The target was the heme-degrading monooxygenase HmoA from Breznakia, or possibly one domain of it, and the binder was a nanobody of 126 residues.

Target sequence: MIRHVVMWKLKEDLTPFEREQLMLEFKLNMSNLGPIVEGIVKIEVIVDILDSSNMDMLLISEFESKDALNQYQNHPKHKDATKCLKGMAKIRSCVDYVL

Starting nanobody: QVQLQESGGGLVQAGGSLRLSCAASGGTDSLIGMAWFRQAPGKAREFAAGIGVYRGGTDYEDSVKGRFTISRDNAKNTMYLQMNSLKPEDTAVYYCAAVGLGQGRVYRPEGNFDYWGKGTQVTVSS

The predicted pose of the binder on its target:
Amino acid sequence: MIRHVVMWKLKEDLTPFEREQLMLEFKLNMSNLGPIVEGIVKIEVIVDILDSSNMDMLLISEFESKDALNQYQNHPKHKDATKCLKGMAKIRSCVDYVL
Amino acid sequence: QVQLQESGGGLVQAGGSLRLSCAASGGTDSLIGMAWFRQAPGKAREFAAGIGVYRGGTDYEDSVKGRFTISRDNAKNTMYLQMNSLKPEDTAVYYCAAVGLGQGRVYRPEGNFDYWGKGTQVTVSS
């Protein structure tokens, strides 16, 4: 089991309205991958981030194996799901580890 | 199907105030944003203000900042636009618009909004 954790800070010139729309759209897109992409054990985007946070949203996901994670990252449906984020993130941080 | 109904338009003197309402009904659980657009005579319909359904995040067109306040009552599924310090150039038909969950809809353009009201006339006399 592999846990894949990603955090984003979105561009500062997005208005609060635009940020909310983007985060909700991305949350839906990523949640929809769970039943479609083989090897996903769990996938969730967290958009209700407390004010103490220095990042804007979080992906928490689990995969059956390293190969499943790699296949997910290269999957055409993943590319489609993440398209709304293209050019919108100032910072992206990622941690992967074995469960 | 989501239905949007505006109210509160009318005639007001410059410097006056109006409050517009937009009631949303029918399948509203999927809505993520609502907005006011306005169309002055002979002009394109333009974004005026927007509000997120989830967090209440707002956005305002520059010419209305500080004068207009958008708000929403989640219990009534109703959005409001408080318009203060009205000017003759604010004369327009004001449209309520709403957007549901969907791909790539992160900007102000009217093409990104799925549902539209019929509009309410606001006339500001000098």

The site lay mainly along the target's helical stretch from P16 to N32, bordered by loop residues such as T15, V47, D48 and M88. Numbering ran sequentially along each chain, not by an antibody scheme. All structures and binding outcomes here were computed, and none was checked by experiment. Each design was made from the best so far, called the working design, and compared with it.

The first design changed two CDR3 residues, G to S at position 102 and V to E at position 106. The backbone of G102 had hydrogen-bonded to the target's E25, while V106 had no stable contact. The predicted effect on binding was neutral, and neither edit was kept. Both new residues only grazed the target, and the E25 bond was gone. New packing by the binder's I32 and Y107 may have compensated.

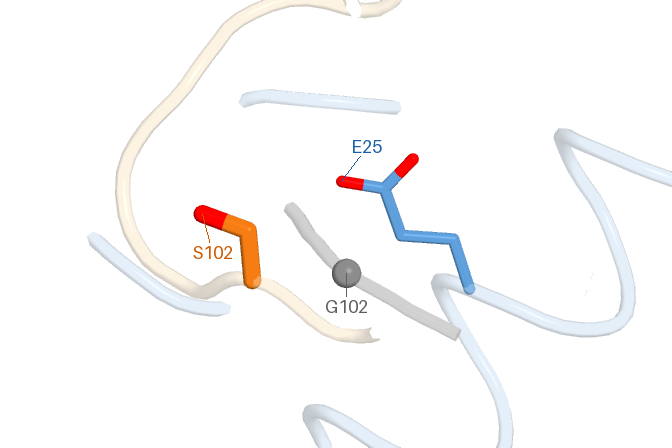
G to S at position 102, with the old side chain in gray, the new one in orange and the target's E25 in blue. Dashes in these pictures mark polar contacts in a single prediction; a bond that most other predictions lack is treated as absent in the text.

The next edit was F to I at position 113 in CDR3, where the ring had rested against the target's F17. So edited, the nanobody was predicted to bind less strongly, and it was set aside. No reliable pose emerged, but a smaller, branched side chain would plausibly replace an aromatic partner poorly.

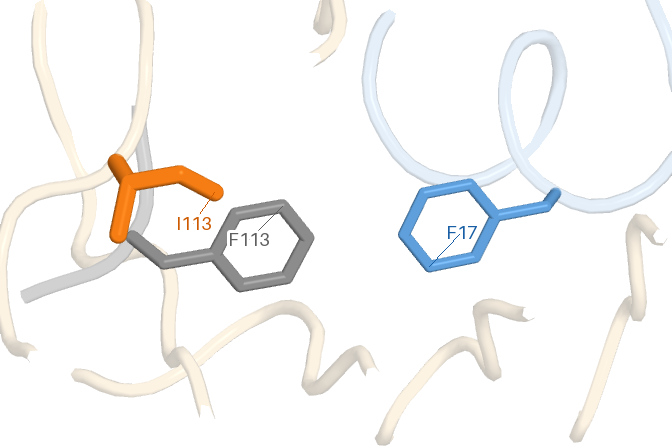
F to I at position 113, beside the target's F17.

In CDR2, Y to M at position 54 was combined with G to S at position 57. Both old residues had hydrogen-bonded through their backbones to the target's E20, and Y54 also lay against L24. The substitutions reduced predicted affinity and were dropped. The complex could not be modelled with confidence, and neither edit could be singled out.

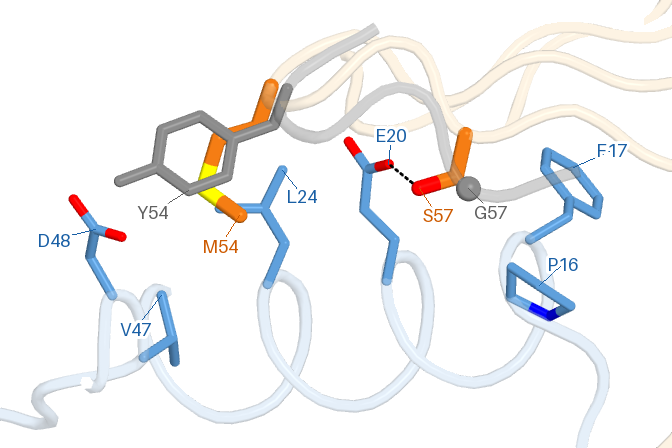
Y to M at position 54 and G to S at position 57, with the target's E20, L24 and nearby residues.

Another CDR2 edit was G to L at position 50, where glycine had just brushed the target's F17. Set against the working design, the variant proved far inferior in predicted binding. It gave no dependable pose, and there may simply have been no room for leucine.

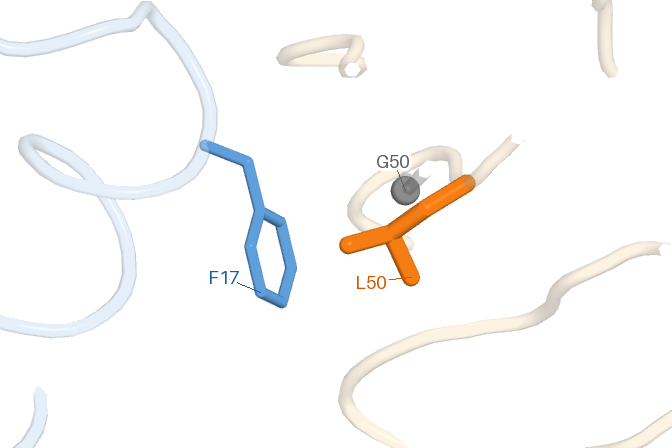
G to L at position 50, near the target's F17.

The binder was next changed by Y to Q at position 107, a CDR3 residue that had packed against the target's M88. No net effect on binding was predicted, so tyrosine stayed. Glutamine only skimmed the target's E18 and M88, suggesting that the ring's contact contributed little at this stage.

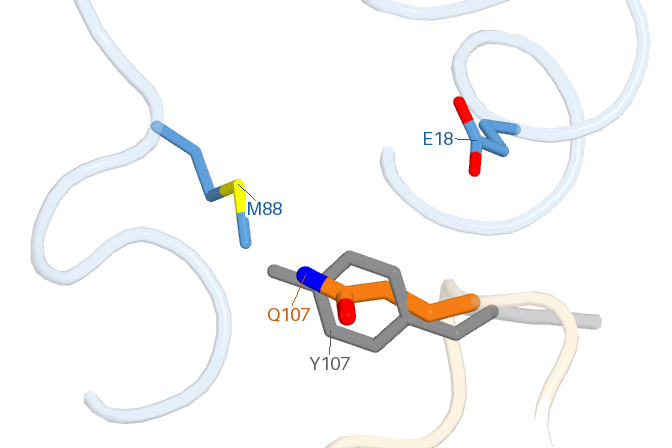
Y to Q at position 107, with the target's E18 and M88.

The following design paired Y to W at position 54 with Q to P at position 103. Y54 had met the target's E20 and L24, while Q103 had only grazed E25. The predicted effect was favorable, and this became the working design. Tryptophan kept the backbone bond to E20 and spread across the target's E20, M23, L24, V47 and D48. P103 lightly touched L28. The binder's R105 gained packing against E25, while its R55 lost a hydrogen bond to the V47 backbone. The broad indole ring offered a likely explanation, but proline might also have helped by stiffening CDR3, and the edits were not separated.

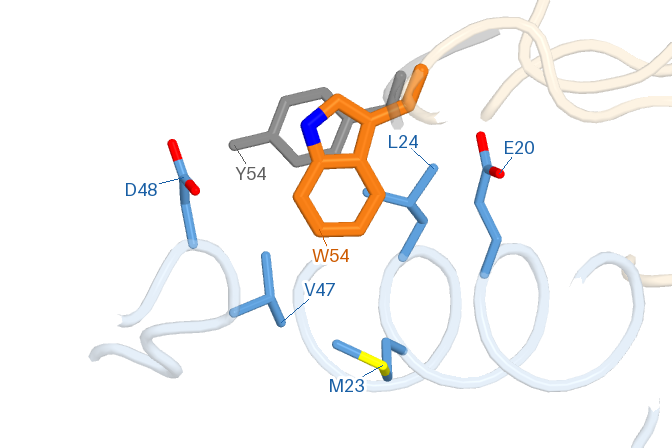
Y to W at position 54, among the target's E20, M23, L24, V47 and D48.

Then came G to M at position 52 in CDR2, where glycine had been in slight contact with the target's F17, E20 and Q21. With this edit the binder was expected to bind far less strongly, and it was rejected. No trustworthy pose was obtained. A long side chain here probably crowded the loop's close approach to the helix.

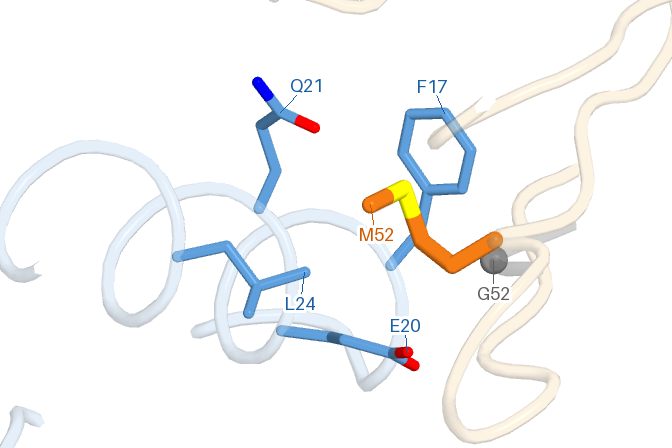
G to M at position 52, with the target's F17, E20, Q21 and L24.

G to S at position 102 was now tried alone. In the current working design, this glycine only brushed the target's L28. The substitution enhanced predicted affinity and was carried forward. Serine made only light contact with the target's L28 and N29, which did not explain the gain. Its earlier neutral showing had come with a second edit and before W54 and P103 were present, so context may have mattered.

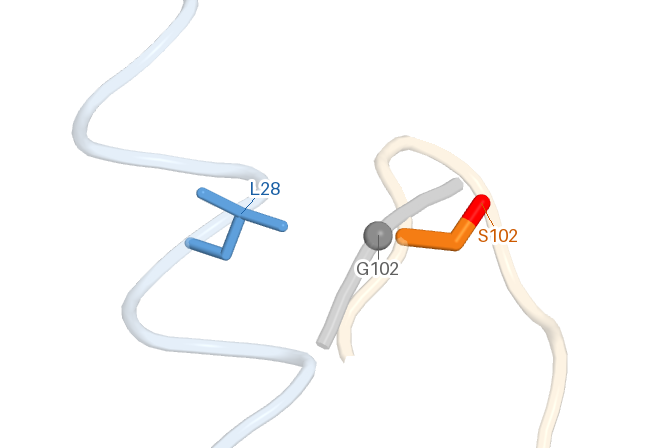
G to S at position 102, near the target's L28.

The next design combined S to R at position 30 in CDR1 with W to L at position 54. S30 had no lasting target contact, whereas W54 covered the patch from the target's E20 to D48. Against the working design, predicted binding was far inferior, and both edits were discarded. R30 found no stable partner. Leucine kept the E20 backbone bond but packed only against L24. The binder's R55 regained contacts with E20 and V47, but its T58 lost a backbone bond to the target's F17. Reduced coverage at position 54 was the likelier cause, though it was not isolated.

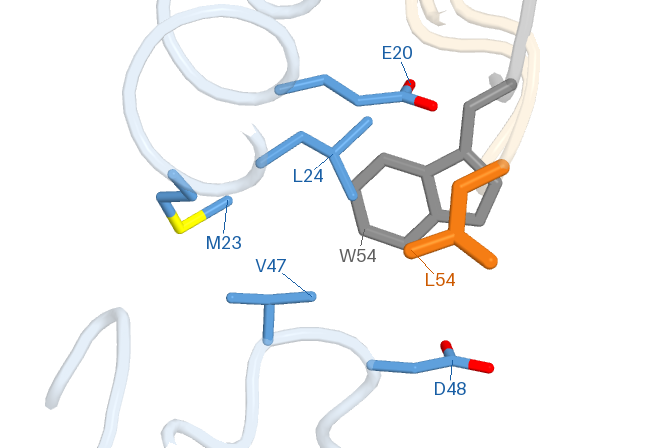
W to L at position 54, with the target's E20, M23, L24, V47 and D48.

CDR3 was then changed by L to F at position 101, where leucine had nestled against the target's L24, E25 and L28. Binding was predicted to suffer, so leucine remained. The ring lay farther along the helix, on L28, N29 and N32, and the binder's D59 lost its hydrogen bond to the target's T15. The larger residue apparently traded hydrophobic L24 for more polar neighbors.

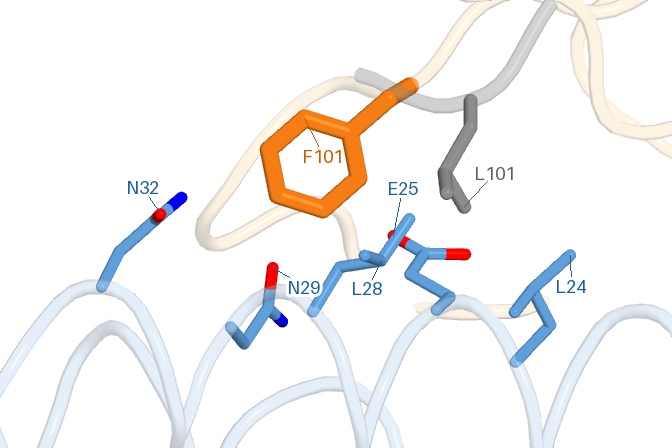
L to F at position 101, along the target's L24, E25, L28, N29 and N32.

Two glycines were replaced together, G to N at position 57 and G to P at position 104. Their backbones had hydrogen-bonded to the target's E20 and N29, respectively. The predicted effect was strongly unfavorable, and neither edit was kept. The pose was too uncertain to interpret. Either edit could have strained its loop, since glycine adopts backbone angles that other residues resist, and proline also lacks an amide hydrogen to donate.

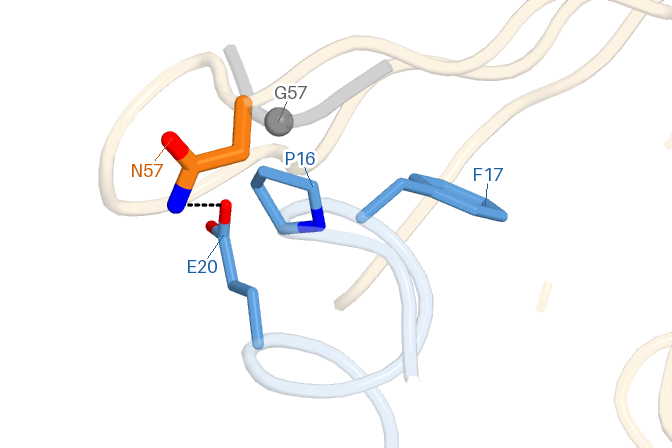
G to N at position 57, near the target's P16, F17 and E20.

F to I at position 113 was repeated on the current working design, where the ring still met the target's F17. The edited binder was again predicted to bind less strongly and was dropped. This time the model showed isoleucine without any persistent target contact, supporting the idea that phenylalanine's reach was needed.

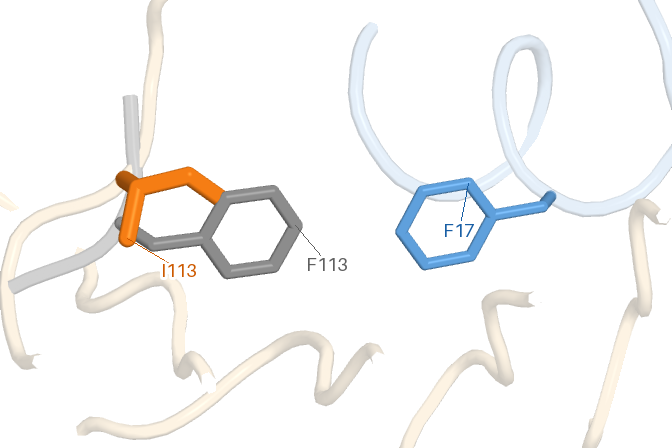
F to I at position 113 in this later design, with the target's F17.

The next edits were G to F at position 56 and L to A at position 101. G56 had made a backbone bond to the target's E20, and L101 had lain against L24, E25 and L28. Together they reduced predicted affinity and were not retained. F56 kept its bond but added no packing, while A101 no longer reached L24. The binder's F47, S102 and P103 gained contacts, but its I32 and D59 lost hydrogen bonds to the target's Q21 and T15. As with phenylalanine at 101, losing L24 may have mattered, although the edit at 56 could have contributed.

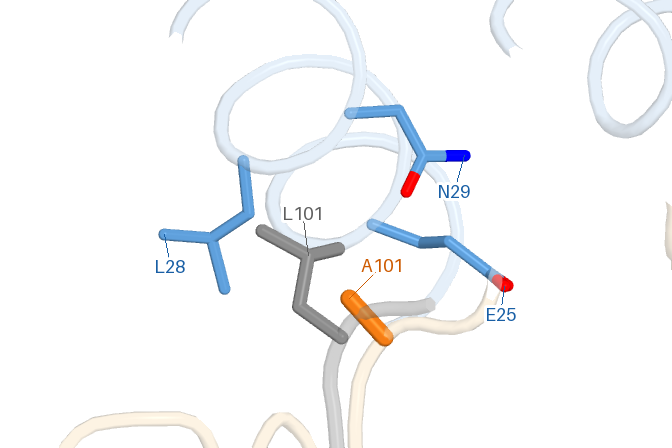
L to A at position 101, with the old binder laid onto the new pose beside the target's E25, L28 and N29.

Position 52 was edited again, now G to E, where glycine sat just within reach of the target's F17, E20 and Q21. Compared with the working design, the variant was far inferior in predicted binding and was rejected. It yielded no credible pose. Repulsion from the target's E20 was possible, but uncharged methionine had also fared badly, so lack of space was the simpler inference.

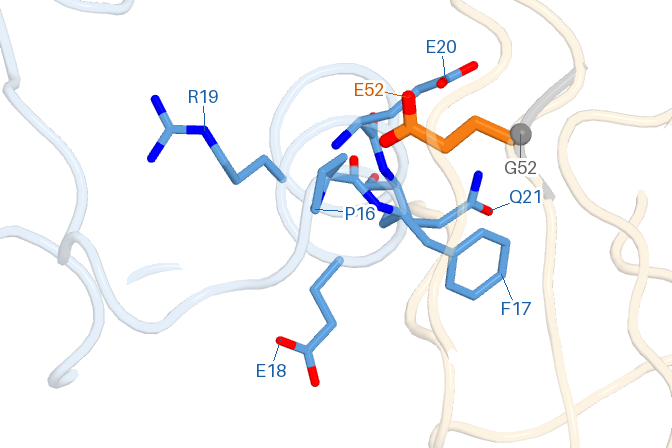
G to E at position 52, with the variant laid onto the earlier design's pose near the target's F17, E20 and Q21.

The binder was then changed by V to F at position 106, where valine had grazed the target's C84. No net change in binding was predicted, and valine stayed. Phenylalanine packed against the target's N32, I36, K77 and D80, and its backbone bonded to N29. Why these additions brought no benefit was unclear, but a wider interface was evidently not enough.

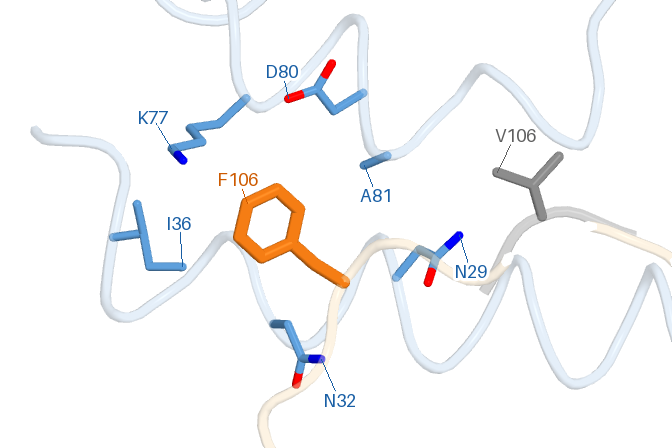
V to F at position 106, with the old binder laid onto the new pose near the target's N29, N32, I36, K77 and D80.

In CDR2, the next edit was D to S at position 59. Aspartate had hydrogen-bonded to the target's T15 and packed against T15 and F17, with its negative charge close to E18. The predicted effect was favorable, and serine entered the working design. It preserved the bond and packing without the charge, probably relieving repulsion. The binder's R105 also gained a backbone bond to the target's N29, and its Y107 reached L22.

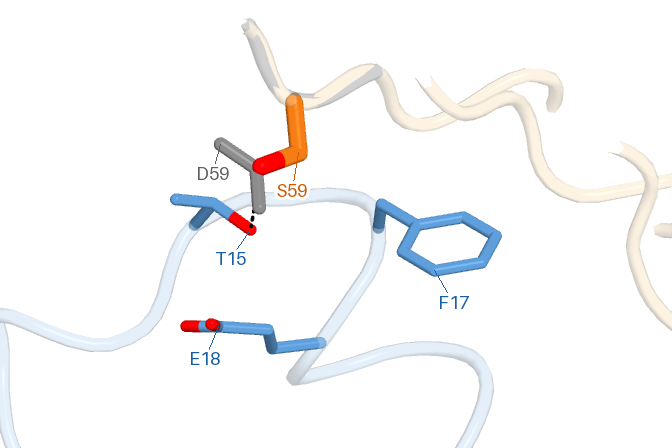
D to S at position 59, with the target's T15, F17 and E18.

Another design joined W to M at position 54 with G to S at position 57. Both old residues had backbone bonds to the target's E20, and W54 also spanned M23, L24, V47 and D48. So edited, the nanobody was predicted to bind far less strongly, and it was discarded. Methionine kept its bond but packed only against L24. Serine added a hydrogen bond to E20 and packed against P16 and E20, while the binder's R55 gained contacts with E20 and V47. However, the binder's V53 and G56 lost their E20 bonds, and its L101 left L24. Reduced coverage and a disturbed loop were both plausible causes.

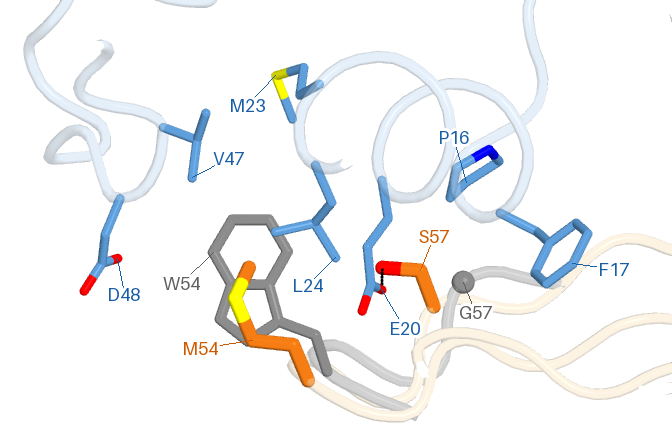
W to M at position 54 and G to S at position 57, with the target's P16, E20, M23, L24, V47 and D48.

The best design overall therefore carried Y to W at position 54, D to S at position 59, G to S at position 102 and Q to P at position 103. Its predicted binding was far better than that of the starting nanobody, and its interface was modelled with confidence.

Final nanobody: QVQLQESGGGLVQAGGSLRLSCAASGGTDSLIGMAWFRQAPGKAREFAAGIGVWRGGTSYEDSVKGRFTISRDNAKNTMYLQMNSLKPEDTAVYYCAAVGLSPGRVYRPEGNFDYWGKGTQVTVSS

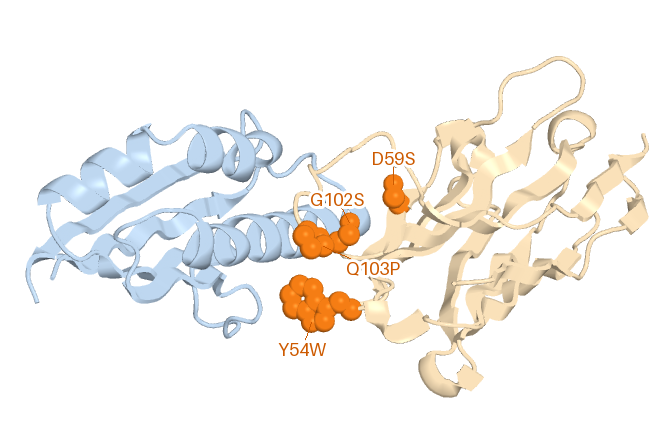
The final complex, with the target in pale blue, the binder in pale orange and the side chains that differ from the start as orange spheres.

The predictions favored a CDR2 whose backbone, from positions 53 to 57, surrounded the target's E20 with hydrogen bonds. The binder's T58 bonded to the target's F17 backbone, R55 formed a salt bridge with D48, and I32 held Q21. Among the side chains tried, the models preferred broad, aromatic tryptophan at 54, small, uncharged serine at 59, leucine at 101 against the target's L24 and L28, and phenylalanine at 113 against F17. Serine at 102 helped, for unclear reasons, alongside proline at 103, while positions 106 and 107 tolerated change. The predictions argued against bulk at 50 or 52 and negative charge near the target's E18. Less certainly, because those edits came in pairs, they also discouraged smaller side chains at 54 and replacement of the glycines at 56, 57 and 104.